# Editing a minibinder against a GNAT family acetyltransferase

A lone tryptophan marks the binding site on this target, a GNAT family acetyltransferase. It sits on a strand beside a helical surface bearing several arginines. The binder is an 86-residue miniprotein. Every structure and every effect on binding here comes from computation, not experiment.

Target sequence: MTYGVRWAHSDEASSVADLLSAFHREFDAPTPEHAVLTDRVTQLLRQDTTWALVAGKPACALALVTVRTNVWHPGGVALLDELYVAPDRRGQGIGSAMMTELARRVRAEGIGLLEVNVDEPDVDAIRFYERHCFLASEPGSSDRAFYLWQEFCAGRMRP

Starting binder: EDLVLEVEDDDFSLELYANEDGDEYELVMVFKVDEDDVDFYDDFGMNLAKAILEDIVDDDAELEFEAKEERDDNGDLYVYVYAYAR

The predicted pose of the binder on its target:
């Protein structure tokens, strides 16, 4: 069948939440209740700085993007937060088509940089992003930047 | 020929077709562009077409690429990128 790539809006937040939940279940990661996740996605998609691409009907693939202001890039910086293709739909170019439409929009809107974070052991994802012209180091260097984090657990769901 | 993937947006379209056996592919991308962006979109489109086909085909598949520029009767300028895998 034909997989159509399209921008999702806040009225599709439930479908986006389903894909995010499926993604987390694949890795046994904790996931908020569907209603909570749907509400969060709804609010994010009402903001001009959160974009979602989906593919298929029903949707089988998702890309989430956050655009932030940046002092070095007047048009902003886009971060690809999530990229997911359902396991039985992989290897058919769906992820690449979503990346194509994302790259096109980034260029068309004058955004100066598109970023993604990838876990080092995920060699398949690294190869995928390299095919899409992402760089892990500056030309002529083998130095890499690290993604470091610190969690601040306010208002946690205590038993 | 079966349409497998499509993207449709204001200034951009993409269609990927597969033959009945699923071992040959044709990709067509069309960008509506400004005069001073033509060279950028030629290279940009070629890189994107390569990424899409390499995600689908084996490493030893033969890939062919072509970019064309065309102005319509209204003076609007387009870049067409064609890619084939067999």
């Amino acid at each position: 069948m034909t997989y159509g790539v399209r921008w999702a809006h806040s009225d599709e937040a439930s479908s986006v939440a389903d894909l995010l939940s499926a993604f987390h279940r694949e890795f046994d990661a904790p996931t908020p209740e569907h209603a909570v996740l749907t509400d969060r996605v709804t609010q994010l998609l009402r903001q001009d700085t959160t974009w979602a691409l989906v593919a298929g009907k029903p949707a089988c693939a998702l890309a989430l993007v956050t655009v932030r202001t940046n002092v070095w890039h007047p048009g902003g910086v886009a971060l690809l937060d999530e990229l997911y293709v359902a396991p039985d739909r992989r290897g058919q170019g769906i992820g690449s088509a979503m990346m194509t439409e994302l790259a096109r929009r980034v260029r068309a809107e004058g955004i100066g940089l598109l970023e993604v974070n990838v876990d080092e052991p995920d060699v398949d994802a690294i190869r995928f992003y390299e095919r899409h012209c992402f760089l892990a180091s500056e030309p002529g260097s083998s130095d890499r930047a690290f993604y470091l984090w610190q969690e601040f657990c306010a208002g946690r769901m205590r038993p | 020929e079966d349409l497998v993937l499509e993207v449709e947006d204001d200034d951009f379209s993409l269609e990927l077709y597969a033959n009945e056996d699923g071992d040959e592919y044709e990709l067509v991308m069309v960008f509506k562009v400004d005069e001073d962006d033509v060279d950028f979109y030629d290279d940009f489109g070629m890189n994107l077409a390569k990424a899409i086909l390499e995600d689908i085909v084996d490493d030893d598949a033969e890939l062919e690429f072509e970019a064309k520029e065309e102005r319509d009767d209204n003076g609007d300028l387009y870049v067409y990128v064609y890619a084939y895998a067999r």

Each variant is compared with the baseline, the best design so far.

## Asp55Pro + Ile56Leu

Q: Does this variant weaken or strengthen association with the target?

A: It is predicted to weaken it greatly. In the binder's first helix, Asp55 hydrogen-bonds to target Ser96 and forms a salt bridge with Arg131. Proline merely touches Arg131 and may distort the helix. Leu56 keeps target Gln92 but loses Gly93. Either edit could contribute.

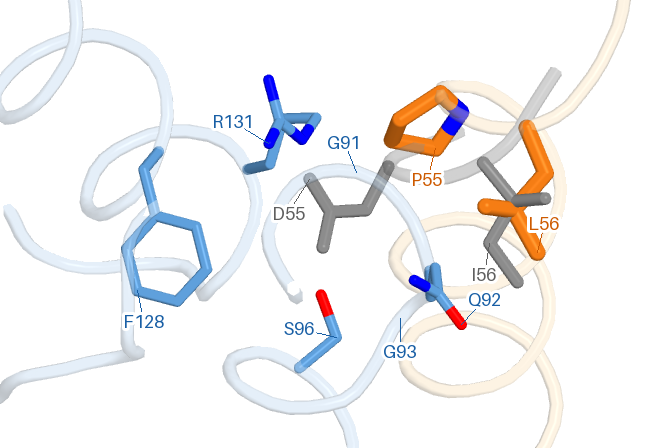
Asp55Pro + Ile56Leu near target Gln92, Ser96 and Arg131, with old side chains gray, new ones orange and target residues blue. The close-ups each come from a single predicted structure, whose polar contacts are dashed; the text follows the consensus of the predictions, so the two can differ.

## Val4Thr + Asp37Ile

Q: Suppose someone swaps in this pair. Is that an upgrade for binding?

A: No, a predicted downgrade. Position 4, on the binder's first strand, keeps its backbone hydrogen bonding to target Tyr3. In the first helix, Ile37 cannot replace Asp37's salt bridge to target Arg107, the likelier cause.

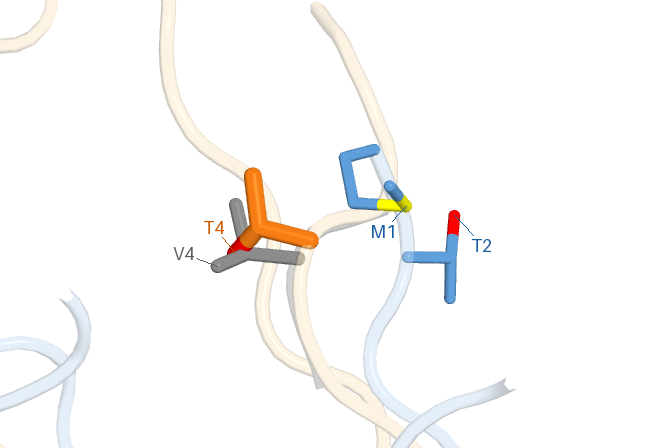
Val4Thr beside target Met1 and Thr2.

## Phe31Trp

Q: Does this edit improve binding, or is it a liability?

A: It is a large liability in the model. Phe31, on the binder's third strand, rests against target Arg104. Tryptophan only grazes that arginine, and binder Phe44 loses touch with it too, suggesting that the bigger ring disturbs their shared fit.

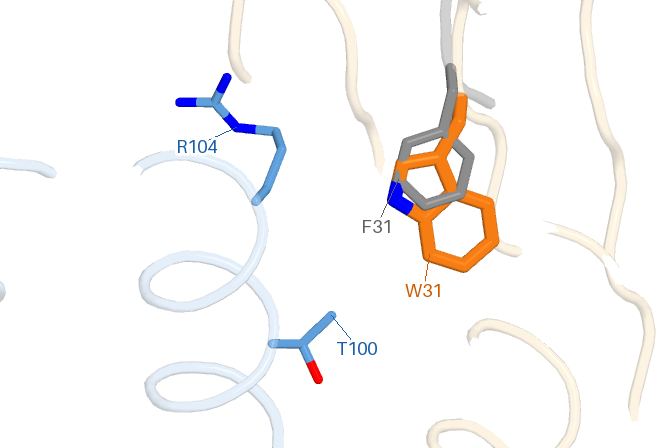
Phe31Trp with target Thr100 and Arg104.

## Phe12Tyr

Q: Is this variant preferred over the baseline for engaging the target?

A: No, the baseline is predicted to bind far better. Phe12, on the binder's second strand, lies against target Thr100 and Arg104. With tyrosine, the complex cannot be modelled reliably. There may be no room for the added hydroxyl.

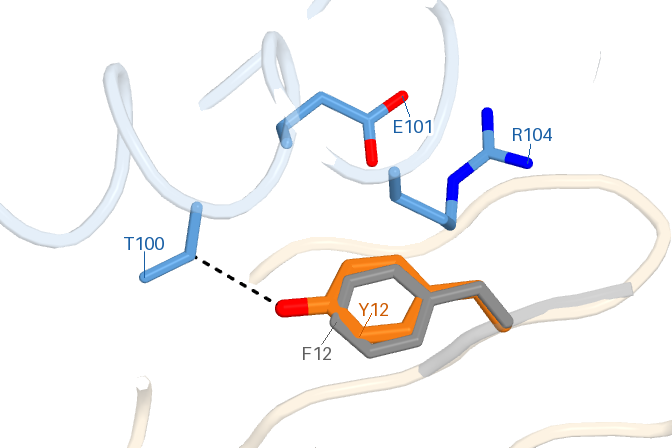
Phe12Tyr with target Thr100, Glu101 and Arg104.

## Leu5Val

Q: Does this edit weaken or strengthen the association?

A: It strengthens it, by prediction. On the binder's first strand, Leu5 touches target Tyr3, Gly93, Ile94 and Ala97, while valine retains only Ile94. Binder Ile56 also loses target Gly93. Valine suits strands, but the contacts do not explain the gain. This variant becomes the baseline.

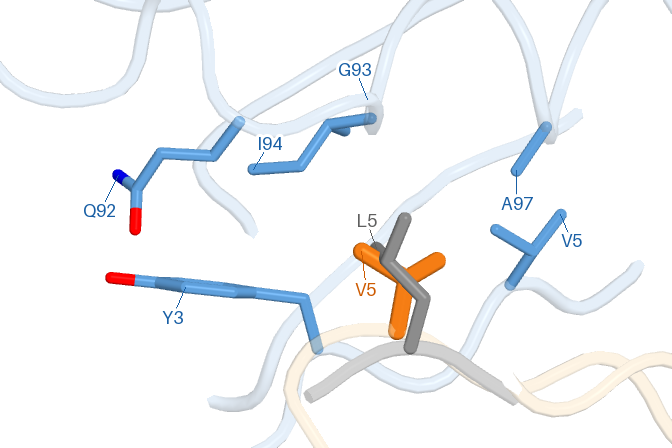
Leu5Val among target Tyr3, Gly93, Ile94 and Ala97.

## Leu3Thr + Asp55Trp

Q: Would swapping in this pair be an upgrade?

A: No, a steep computed downgrade, with no dependable placement of the binder. In the baseline, first-strand Leu3 lies against target Thr2, while Asp55 hydrogen-bonds to target Ser96 and His132 and pairs with Arg131. Tryptophan removes that charge and adds bulk, though Thr3 may share the blame.

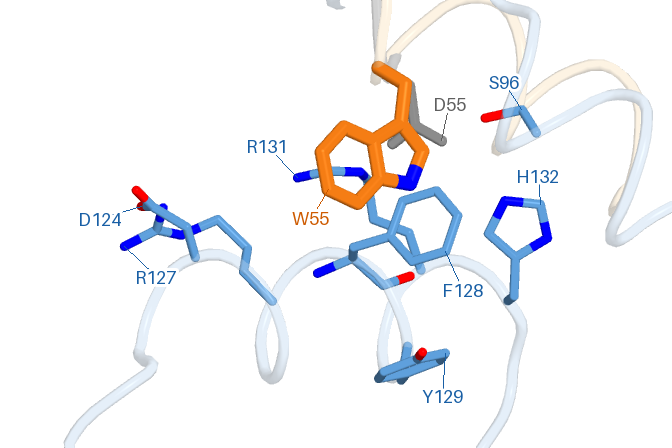
Asp55Trp, overlaid on the earlier design's pose, near target Ser96, Arg131 and His132.

## Val7Ser + Phe31Leu

Q: Does this pair improve binding, or is it a liability?

A: It is a major predicted liability, and the binder's position becomes uncertain. First-strand Val7 contacts target Val5 and Glu101, and Phe31 meets target Arg104. Both replacements offer less nonpolar surface, which may loosen the fit.

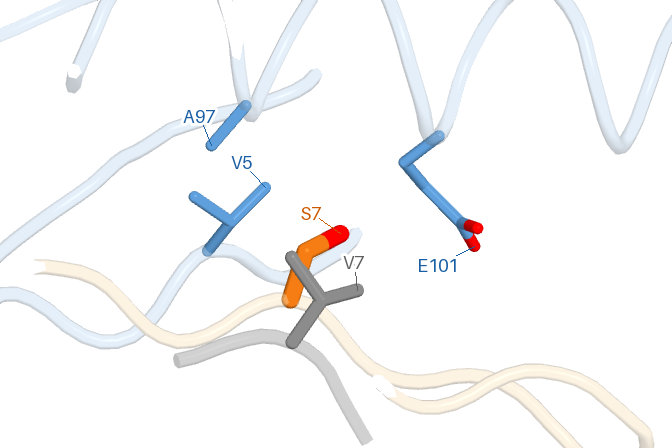
Val7Ser, overlaid on the earlier design's pose, near target Val5, Ala97 and Glu101.

## Leu3Ile + Glu6Pro

Q: Is this variant preferred over the baseline?

A: No, the baseline is expected to bind far better, and the variant has no trustworthy docking. Binder Leu3 touches target Thr2, while Glu6's backbone hydrogen-bonds with target Tyr3 and Val5. Proline lacks the amide hydrogen for this strand pairing, making it the likelier culprit.

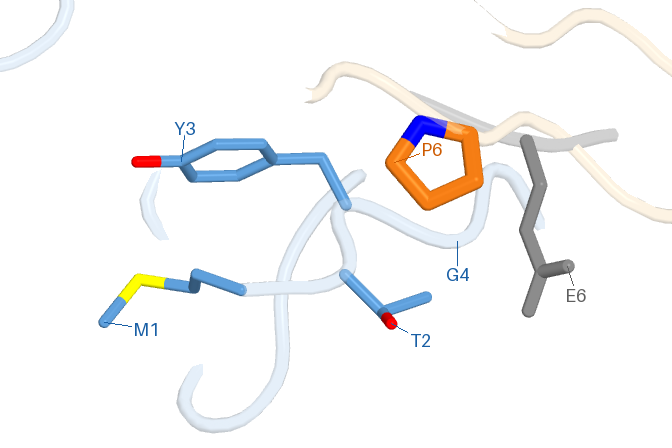
Glu6Pro beside target Thr2, Tyr3 and Gly4.

## Phe65Ile

Q: Does this edit weaken or strengthen the association?

A: It does neither, by prediction. Position 65 is on the binder's fourth strand, and neither side chain makes lasting contact with the target. The baseline stays.

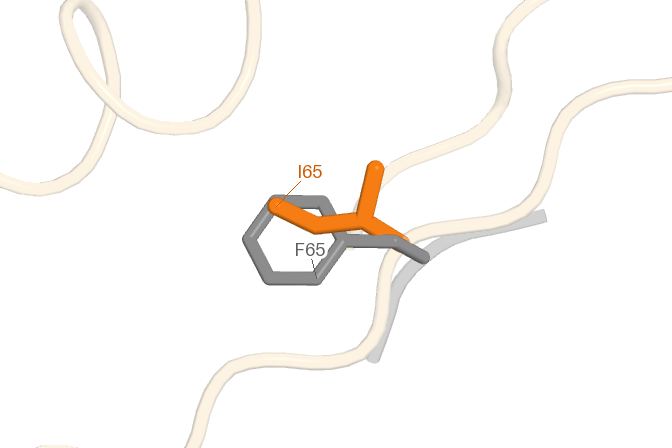
Phe65Ile, with no target residue near enough to draw.

## Leu14Ile

Q: Suppose someone swaps in this isomer. Is that an upgrade?

A: No, a large modelled downgrade. Leu14, on the binder's second strand, touches target Thr100. With isoleucine, no reliable binding arrangement emerges. Branching nearer the backbone may fit poorly among this baseline's neighboring side chains.

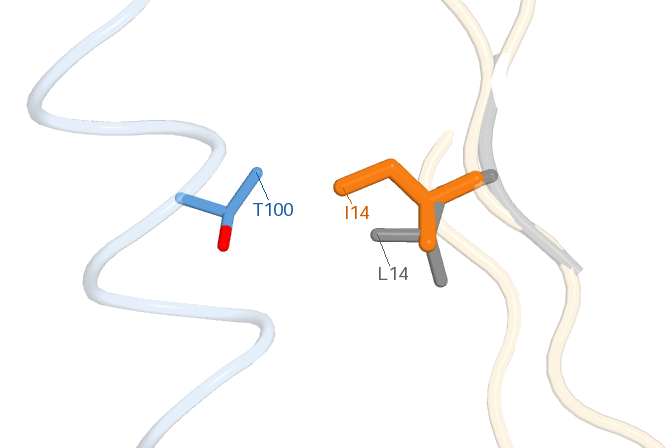
Leu14Ile, overlaid on the earlier design's pose, beside target Thr100.

## Phe12Trp + Asp55Gly

Q: Does this pair improve binding, or is it a liability?

A: It is a severe predicted liability, leaving the complex poorly defined. Tryptophan enlarges the binder ring that meets target Thr100 and Arg104, while glycine removes the carboxylate serving target Ser96 and Arg131. Either change could be responsible.

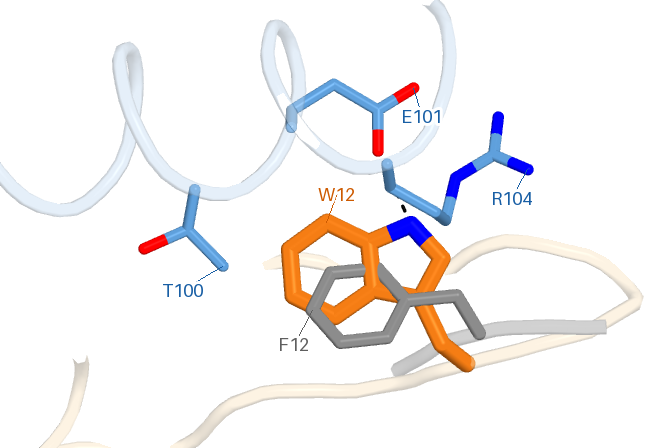
Phe12Trp with target Thr100, Glu101 and Arg104.

## Glu69Ser

Q: Is this variant preferred over the baseline?

A: No; neither is predicted to bind better. This position on the binder's fourth strand has no persistent target contact before or after, so its charge seems to matter little. The edit is not kept.

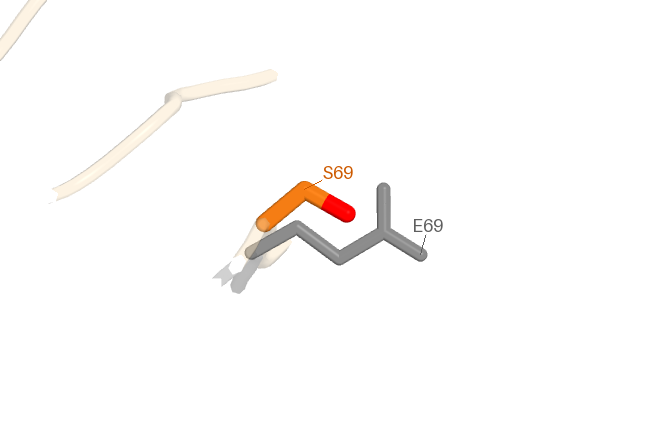
Glu69Ser, with no target residue near enough to draw.

## Val4Glu + Val7Tyr

Q: Does this variant weaken or strengthen the association?

A: It weakens it sharply in the model, and the docking becomes unreliable. Binder Val4 pairs its backbone with target Tyr3, and Val7 fits against target Val5 and Glu101. Glutamate favors strands less than valine does, and tyrosine may crowd its site; their effects cannot be separated.

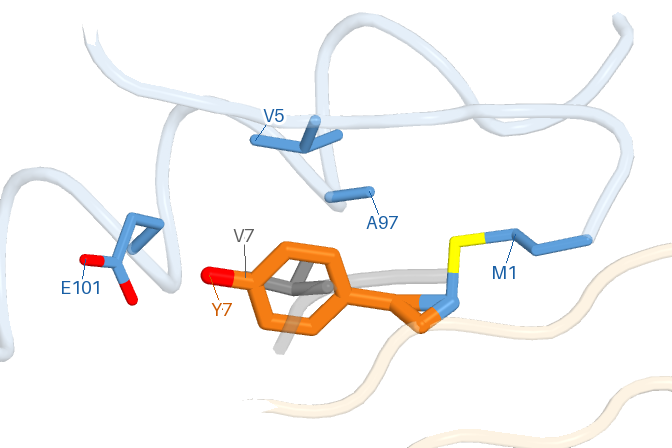
Val7Tyr near target Val5, Ala97 and Glu101.

## Val7Leu + Ile52Phe

Q: Would swapping in this pair be an upgrade?

A: No, more of a wash in predicted binding. Binder Leu7 preserves the contacts with target Val5 and Glu101. In the first helix, Ile52 touches target Ser96, and phenylalanine reaches Gly93 and Ala97 as well, while binder Ile56 loses target Gln92. The broader contact at position 52 brings no net benefit here, and the baseline stands.

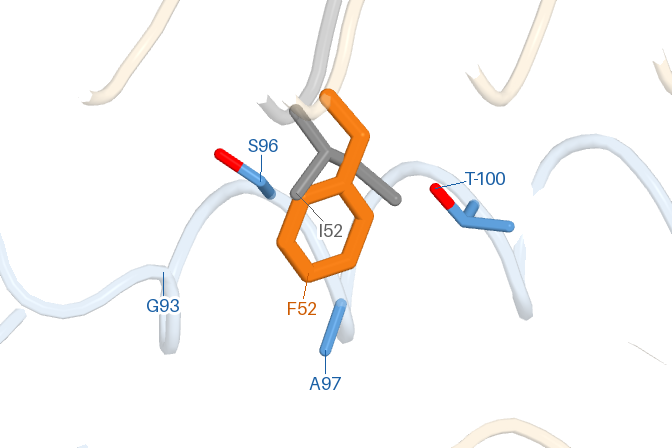
Ile52Phe with target Gly93, Ser96 and Ala97.

## Glu6Thr + Leu48Ser

Q: Does this pair improve binding, or is it a liability?

A: It improves predicted binding. Binder Thr6 loses glutamate's contact with target Thr2 but keeps the backbone pairing with Tyr3 and Val5. In the first helix, Ser48 still touches target Thr100, which binder Phe44 now reaches too, while binder Leu14 shifts from Thr100 to Ala97. Threonine's strand preference or the room freed by serine may help, but neither is tested alone. Both edits join the baseline.

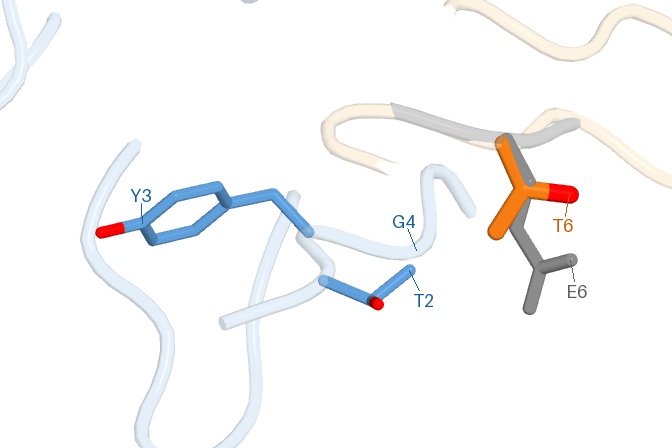
Glu6Thr beside target Thr2, Tyr3 and Gly4.

## Leu14Ile + Asp55Leu

Q: Is this variant preferred over the baseline?

A: No, the baseline is predicted to bind better. Binder Ile14 now fits, adding target Thr100 to leucine's contact with Ala97. Leu55 touches target Phe128 and Arg131 but gives up the salt bridge and the Ser96 hydrogen bond. Binder Glu54 picks up a bridge to Arg131, apparently without making up the loss. Either edit may contribute.

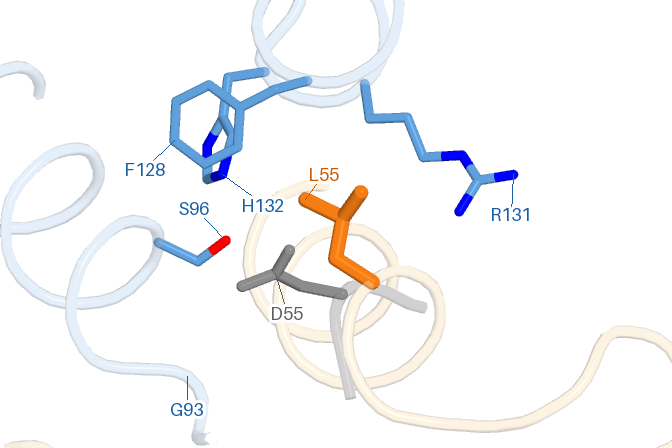
Asp55Leu near target Ser96, Phe128 and Arg131.

## Val5Leu

Q: Does this edit weaken or strengthen the association?

A: It does neither in the prediction. Restoring leucine at binder position 5 regains target Tyr3, Gly93 and Ala97 alongside Ile94, while binder Leu14 loses Ala97. Valine's earlier advantage therefore seems to depend on the surrounding sequence. The baseline keeps valine.

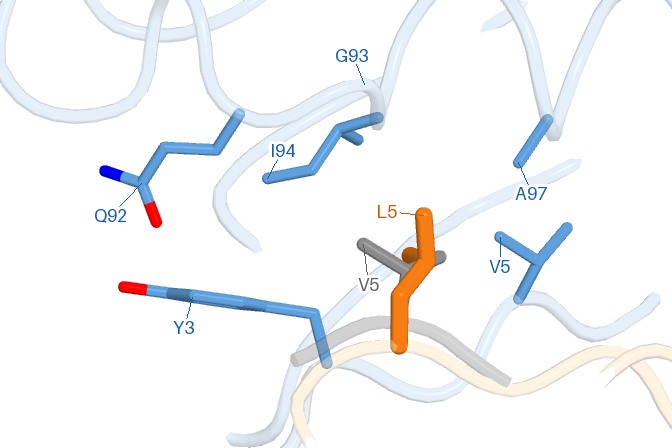
Val5Leu among target Tyr3, Gly93, Ile94 and Ala97.

## The resulting design

The best design carries Leu5Val + Glu6Thr + Leu48Ser. It is predicted to bind far better than the start, with a confidently modelled interface.

Final binder: EDLVVTVEDDDFSLELYANEDGDEYELVMVFKVDEDDVDFYDDFGMNSAKAILEDIVDDDAELEFEAKEERDDNGDLYVYVYAYAR

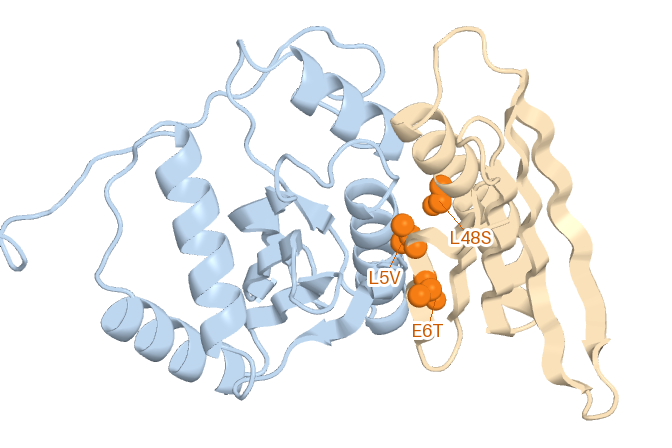
The final complex, with the target pale blue, the binder pale orange and side chains differing from the start as orange spheres.

## What this target wants from a binder

The predictions favor a first strand whose backbone pairs with target Tyr3 and Val5 through binder positions 4 and 6. Valine and threonine suit those positions, with compact nonpolar side chains at 5 and 7.

Around target Thr100 and Arg104, they favor phenylalanine at binder positions 12 and 31, where larger rings fare badly, and leucine at 14. Phe44 also sits here, unedited, and the small Ser48 is favored in combination with Thr6.

The target's arginines appear to want acidic partners: binder Asp37 for Arg107, and Asp55 for Arg131 and nearby Ser96. Every variant replacing either aspartate fares worse, though always alongside another edit. Binder Asp9, never edited, bridges to target Arg104 and hydrogen-bonds to Trp7.

The predictions argue against removing these charges, putting proline in the paired strand or contacting helix, and assuming that more contact means a better design.